The target was the virus tail fibre assembly protein lambda gpK.

Target sequence: MATKTTGAELKAFYNDDQYWRKTPDSGSDDVWHEDLVLVVNGAEVDDHFSIEDDLKNDDQVTIVDGFVTSNIAGFKEVSFESFFKAWRKKQNTAYLSVSVPKEKLEAVRAAIIAAGGSVA

Starting nanobody, numbered sequentially along the chain: QVQLQESGGGLVQPGGSLRLSCAASGSLFGRLNFGWYRQPPGKQREWVATILSDGTTYYADSVKGRFAISRDNAKNTVYLQMNDLKPEDTAVYYCNARYLRWRSWGQGTQVTVSS

In silico complex, binder last:
């Protein structure tokens, strides 16, 4: 079930400060990963490998292992792979807030669904 | 991955001092930021202090003026000097290495402040 990606996509994920809930280096609660195992162009990378510094945009990457956790209350620990796939799904999704008259709500919901969207 | 080993914990009376050490293995020591965190009994792990690769330090308000973090790049070691210890400082203390979004943790060392 290993997830495949490119260096470009993995770097975009890794640099999405909002998704990682960026925190200052002063050590406040943040989201982070541990125990990451990547295969890059068919070879498992070692302890010196840096996604930011060593990964090329065209590299073929497989996410093999790792987990993401946080001290934020209520944060559920997830695999690095799952955290990445959730991010990837969000990149393919646009979100809107809309205001509609109450009498047109069902028509607008139906139009969104017919166009391939989802409504809560 | 960087391997971290804490030492220097123990039992101390209120007002006493301890120095924790964190030995780091691996070739990237000078590029890493390090921190000390602690987990009091029955509570979540909390941040104590950070030292950046350039030597800049930061402290939680609860320990400012009592604790000092330092690093010795020649010995690949990070220290936490803890002075004027109080019962609320009782916790397992963890050393943490950080580069961008990844972290690595030591196994922890117990500090107990009790009369």
């Amino acid at each position: 079930m290993a997830t495949k990606t490119t260096g470009a996509e993995l770097k975009a994920f890794y640099n999405d400060d909002q998704y990682w809930r960026k925190t200052p280096d002063s050590g406040s609660d943040d989201v982070w990963h541990e125990d990451l195992v990547l295969v890059v162009n068919g070879a498992e990378v070692d302890d010196h490998f840096s996604i930011e510094d060593d990964l090329k945009n065209d590299d073929q990457v497989t996410i093999v292992d790792g987990f993401v956790t946080s001290n934020i209350a209520g944060f559920k620990e997830v695999s690095f792979e799952s955290f990445f796939k959730a991010w990837r799904k969000k990149q393919n999704t646009a979100y809107l807030s809309v205001s509609v008259p109450k009498e047109k709500l069902e028509a607008v919901r139906a139009a969104i669904i017919a166009a391939g969207g989802s409504v809560a | 991955q960087v391997q971290l080993q804490e030492s220097g914990g123990g039992l101390v009376q209120p007002g006493g001092s301890l120095r924790l050490s964190c030995a780091a293995s691996g070739s990237l020591f000078g590029r890493l930021n390090f921190g000390w965190y602690r987990q009091p009994p029955g509570k979540q792990r909390e941040w104590v202090a950070t030292i950046l690769s350039d030597g800049t330090t930061y402290y939680a308000d609860s320990v400012k003026g009592r604790f000092a973090i330092s690093r010795d790049n020649a010995k690949n070691t990070v220290y936490l000097q803890m002075n004027d210890l109080k019962p609320e400082d009782t916790a397992v203390y963890y050393c943490n290495a950080r580069y961008l979004r990844w972290r690595s943790w030591g196994q922890g060392t117990q500090v107990t402040v009790s009369s």

Every structure and binding outcome described here was computed rather than measured.

The first candidate, Leu100→Gly in the binder's CDR3, was built from the starting design and was predicted to be the stronger binder. Leucine had packed against the target's helical residues Tyr14 and Glu52, which glycine only grazed. The gain may have come from relieved crowding or a freer loop backbone. This candidate became the current lead.

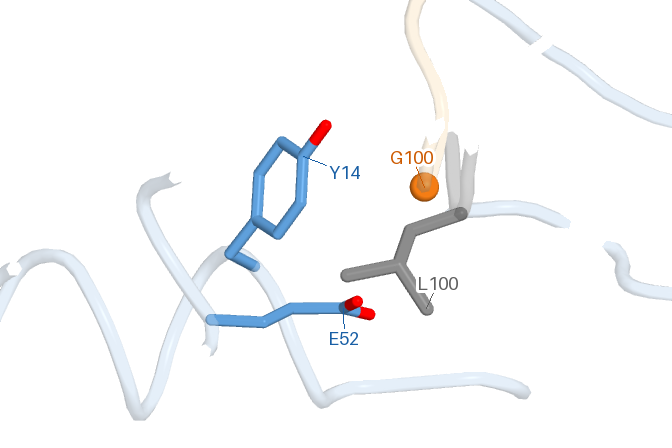
Leu100→Gly beside target Tyr14 and Glu52, with the old side chain gray, the new one orange and target residues blue. Here and below, any dashes link polar atoms that lie close in one sampled model; the discussion ignores those that don't recur across predictions.

The Arg101→Gln candidate was expected to bind far less tightly than the current lead. This CDR3 arginine had formed a salt bridge with target Asp17, packed against Tyr14 and Trp20, and hydrogen-bonded to Tyr14 and the backbone of His33. With the shorter, neutral glutamine, no reliable binding mode emerged, suggesting that the site needed reach and positive charge. Arginine was retained.

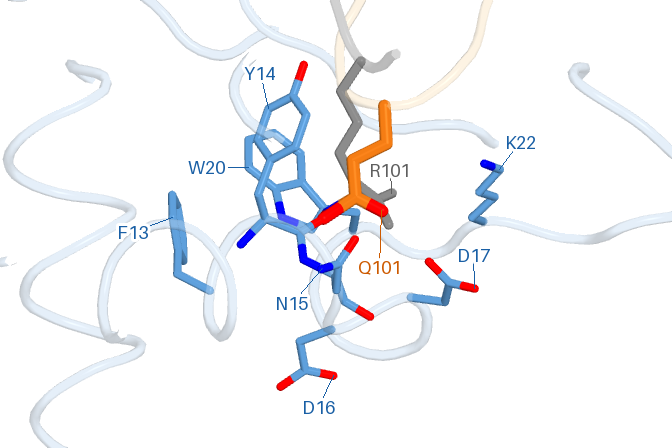
Arg101→Gln with target Tyr14, Asp17, Trp20 and their neighbors.

Computationally, the binder carrying Arg98→Tyr in CDR3 bound comparably to the current lead. Arginine had only brushed target Ser28, and tyrosine made equally marginal contact with Gly27. Neither appeared to contribute much in this setting, and the edit was not kept.

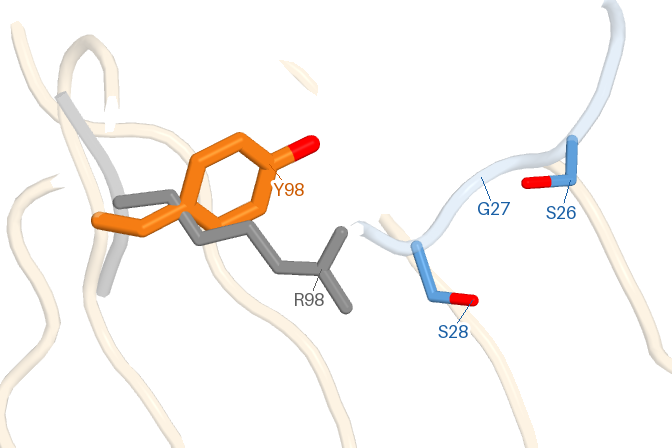
Arg98→Tyr near target Ser26, Gly27 and Ser28.

Against the target, the Trp102→Ser candidate was predicted to perform better than the current lead, and it took over. Serine preserved this CDR3 position's packing and backbone hydrogen bond with target His33, so the large indole ring seemed unnecessary. Elsewhere, binder Tyr58 gained packing against target Ser26, and binder Tyr99 exchanged a hydrogen bond to target Asp53 for one to the His48 backbone. The smaller residue may have let the binder settle differently.

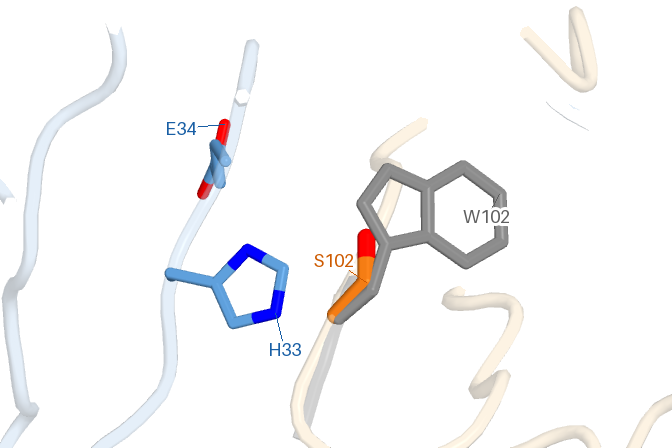
Trp102→Ser beside target His33 and Glu34.

Built from the current lead, the Arg101→Leu candidate was modelled as a much weaker binder and was discarded. The prediction gave it no dependable placement on the target. Leucine might in principle pack against aromatic residues such as target Tyr14 and Trp20, but it could not replace the salt bridge to Asp17. Hydrophobic character alone appeared insufficient.

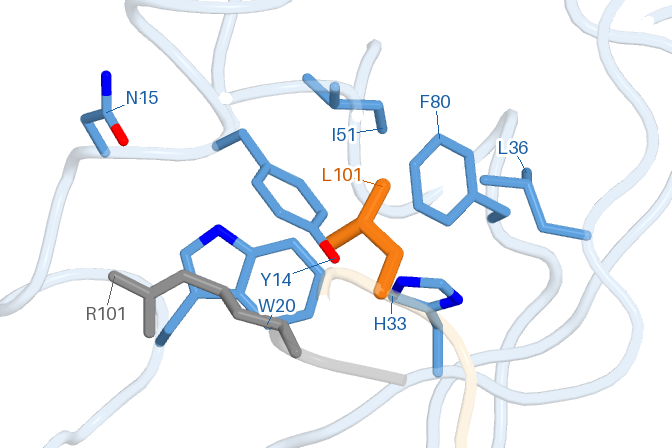
Arg101→Leu laid onto the earlier design's pose, among target residues including Tyr14, Trp20 and His33.

The Arg103→Pro candidate, also edited in CDR3, was expected to bind much less tightly than the current lead and was set aside. Proline still packed against target Trp32 but lost arginine's salt bridge to Asp30 and its backbone pairing with His33. Contacts around target Asp47 and His48 also disappeared, although others formed elsewhere. Because proline lacks an amide hydrogen and restricts the backbone, it probably disrupted the loop's pairing with the target strand.

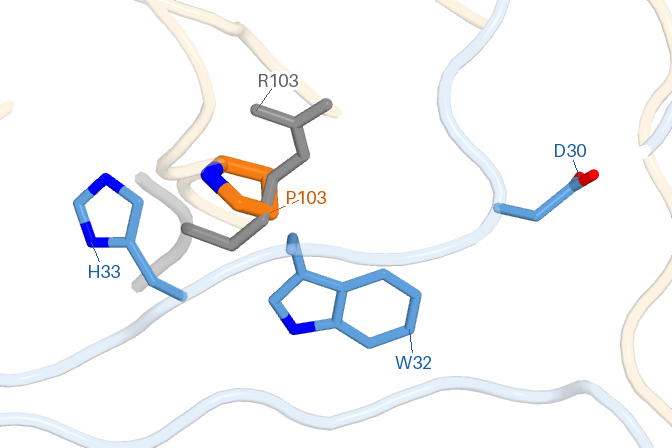
Arg103→Pro beside target Asp30, Trp32 and His33.

In the computation, the binder carrying Gly100→Asn bound unfavorably compared with the current lead. Unlike glycine, asparagine packed against target Tyr14 and hydrogen-bonded to Glu52, while binder Arg98 gained a salt bridge to target Asp30. However, binder Tyr99, Ser102 and Trp105 lost interactions with target His48, His33 and Trp32, respectively. Accommodating the side chain may have cost more than it returned, and glycine stayed.

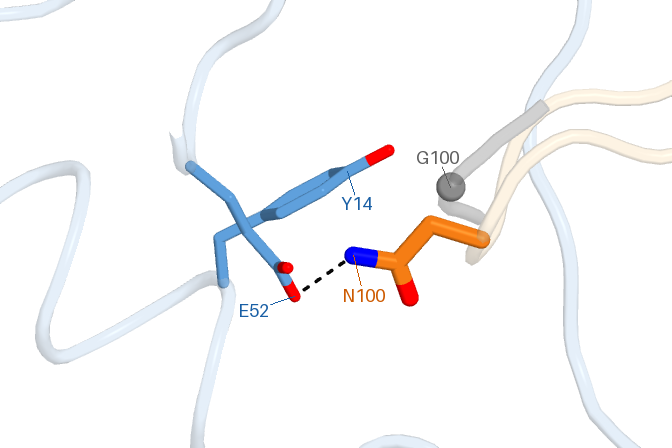
Gly100→Asn beside target Tyr14 and Glu52.

The Tyr99→Asn/Arg103→Phe candidate was predicted to outperform the current lead and replaced it. Binder Tyr99 had packed against target Ser50 and hydrogen-bonded to the His48 backbone, whereas asparagine bonded to the Asp47 backbone. Phenylalanine gave up the salt bridge to target Asp30, but kept the His33 backbone pairing and packed against Asp29 and Trp32, a plausible partner for an aromatic ring. Binder Trp47 and Thr50 also gained contacts with target Ser28 and Gly27, respectively. Neither edit could be credited individually.

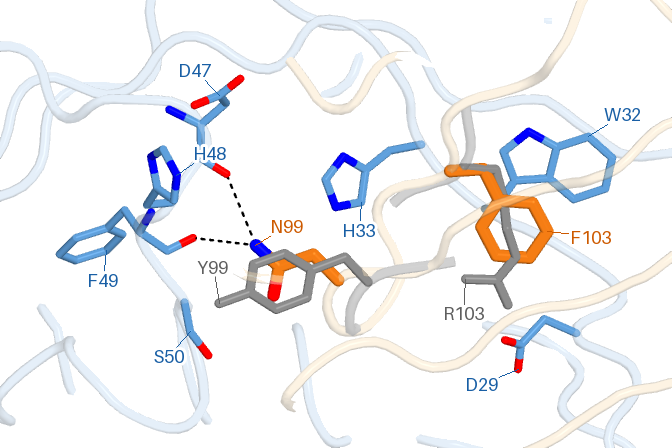
Tyr99→Asn/Arg103→Phe with target Asp29, Trp32, His33 and the Asp47 to Ser50 loop.

The Thr50→Pro/Tyr58→Glu candidate, built from the current lead by editing CDR2, was the weaker binder in the prediction and was dropped. Proline lost threonine's packing and hydrogen bond with target Gly27. Tyrosine had lain against target Asp25, Ser26 and Gly27, whereas glutamate scarcely reached Asp25. Binder Arg98 and Phe103 also lost contacts with target Asp29. Lost aromatic packing, repulsion from this acidic stretch or backbone strain from proline could each have contributed.

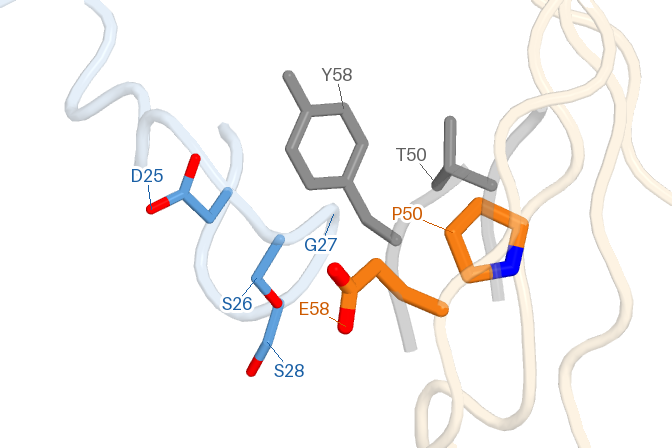
Thr50→Pro/Tyr58→Glu beside target Asp25, Ser26, Gly27 and Ser28.

The Arg101→Asn candidate was expected to bind far less tightly than the current lead and was rejected. As with glutamine and leucine, no convincing complex was obtained. Asparagine can form hydrogen bonds, but it presumably lacked the length to lie along target Tyr14 and Trp20 and the charge to pair with Asp17.

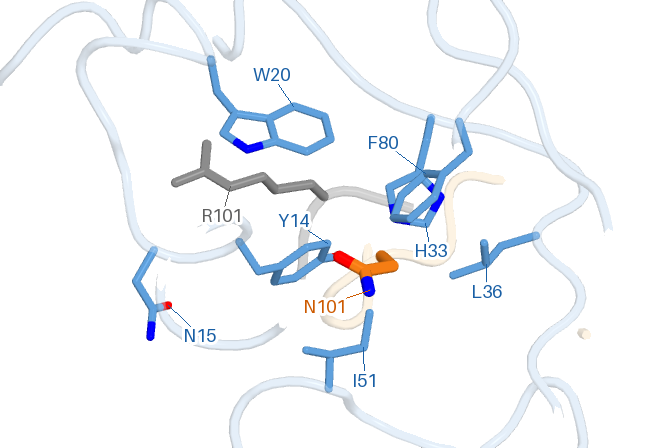
Arg101→Asn laid onto the earlier design's pose, among target residues including Tyr14, Trp20 and His33.

Computationally, Gly100→Asn, now introduced alongside binder Asn99 and Phe103, gave binding comparable to the current lead. Asparagine again packed against target Tyr14 and hydrogen-bonded to Glu52, also packing against the latter. Binder Tyr37 gained a hydrogen bond to target Gly27, while binder Thr50 and Tyr58 lost contacts in that region. The edit's cost thus seemed to depend on the surrounding sequence, but in neither setting did it improve on glycine, which remained.

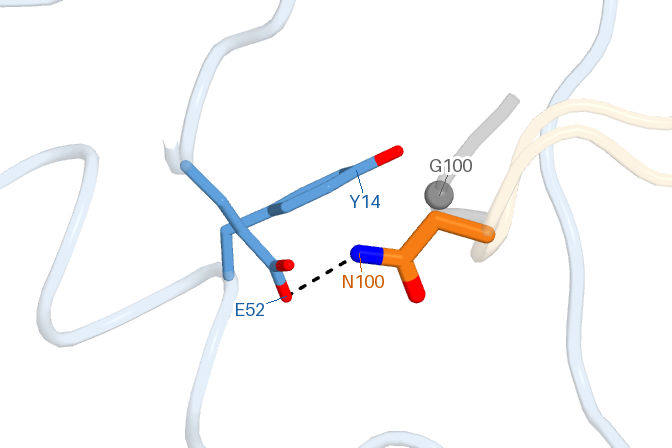
Gly100→Asn with target Tyr14 and Glu52.

Against the target, the Thr50→Leu candidate was predicted to perform on par with the current lead and was not adopted. Threonine's hydrogen bond and packing with target Gly27 vanished, and leucine found no stable partner. Those contacts therefore appeared dispensable, suggesting that the earlier CDR2 pair had suffered from the Tyr58 replacement or from proline itself.

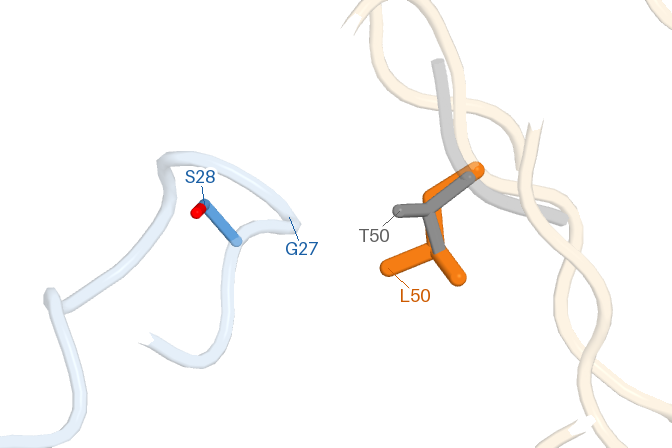
Thr50→Leu near target Gly27 and Ser28.

The Arg101→Lys candidate, built from the current lead, was modelled as neither stronger nor weaker. Lysine reproduced the salt bridge with target Asp17, the packing against Tyr14 and Trp20, and the hydrogen bonds to Tyr14 and His33. Together with the neutral replacements, this implied that a positive charge on a long chain mattered more than the guanidinium group specifically. Arginine was carried forward.

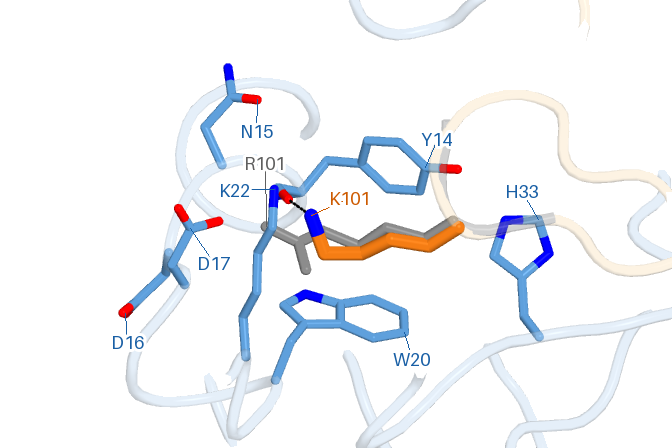
Arg101→Lys among target residues including Tyr14, Asp17, Trp20 and His33.

The Leu28→Ser candidate, edited in CDR1, was expected to bind about as well as the current lead. Leucine had packed against target His48, whereas the small, polar serine made no lasting contact. That packing apparently added little, and the current lead was unchanged.

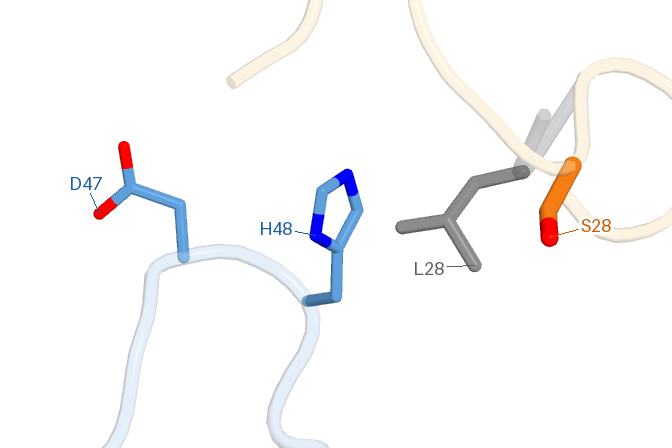
Leu28→Ser near target Asp47 and His48.

In the computation, the binder carrying Ser27→Asp in CDR1 bound favorably compared with the current lead and succeeded it. Serine had made only glancing contact with target His48, whereas aspartate packed against it and formed a hydrogen bond, consistent with a carboxylate's suitability as a partner for histidine. Binder Leu28, Tyr37 and Gln44 gained contacts with target Asp47, Ser28 and Ala73, respectively, while some contacts with target Gly27 and Asp29 were lost. The benefit may therefore have extended beyond the local bond.

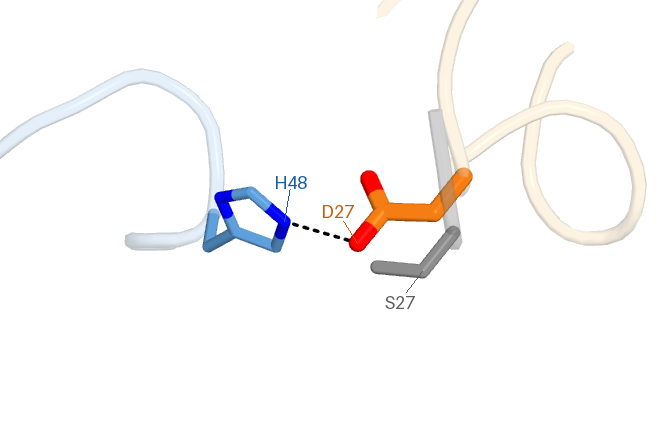
Ser27→Asp beside target His48.

The Phe103→Tyr candidate was predicted to perform on par with the current lead. Tyrosine preserved the packing against target Trp32 and the His33 backbone pairing, and added packing and hydrogen bonds with Asp29. Other contacts shifted in both directions. The new polar bonds may only have repaid the cost of removing water from those groups, and phenylalanine was kept.

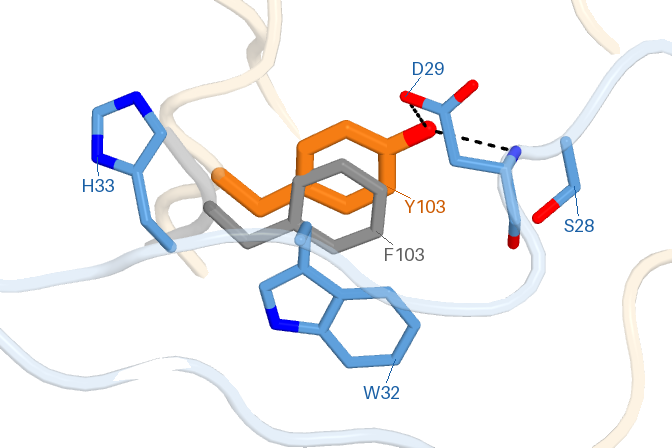
Phe103→Tyr with target Ser28, Asp29, Trp32 and His33.

The best design overall carried Ser27→Asp/Tyr99→Asn/Leu100→Gly/Trp102→Ser/Arg103→Phe. It was predicted to bind far better than the starting nanobody, with a confidently modelled interface.

Final sequence: QVQLQESGGGLVQPGGSLRLSCAASGDLFGRLNFGWYRQPPGKQREWVATILSDGTTYYADSVKGRFAISRDNAKNTVYLQMNDLKPEDTAVYYCNARNGRSFSWGQGTQVTVSS

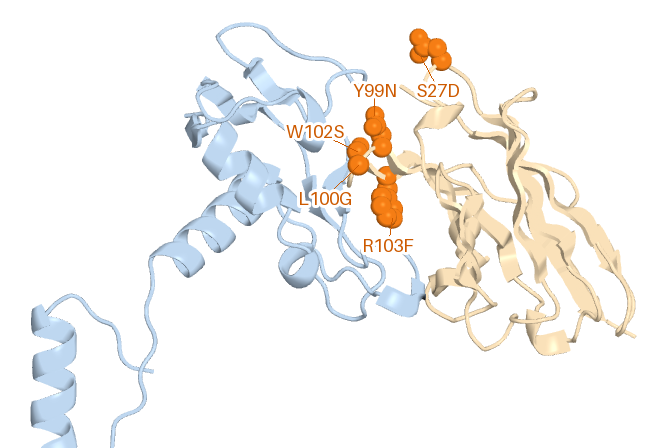
The final complex, with the target pale blue, the binder pale orange and side chains that differ from the start as orange spheres.

Above all, the predictions favored a long, positively charged side chain at binder position 101, either arginine or lysine, lying against target Tyr14 and Trp20 and pairing with Asp17. Beside it, they favored glycine at 100, a small serine at 102, and a backbone at 101 to 103 able to bond with target His33. Phenylalanine and tyrosine served equally at 103, against target Trp32, although the aromatic ring was introduced only together with Asn99. On the target's Asp47 and His48 loop, Asn99 bonded to the backbone and aspartate was preferred to serine at binder position 27.

Binder positions 28, 50 and 98 tolerated the single replacements tried. The predictions disfavored neutral residues at 101, proline at 103, and proline at 50 combined with glutamate in place of Tyr58. Larger side chains at 100 and 102 brought no predicted advantage, even where they touched more of the target.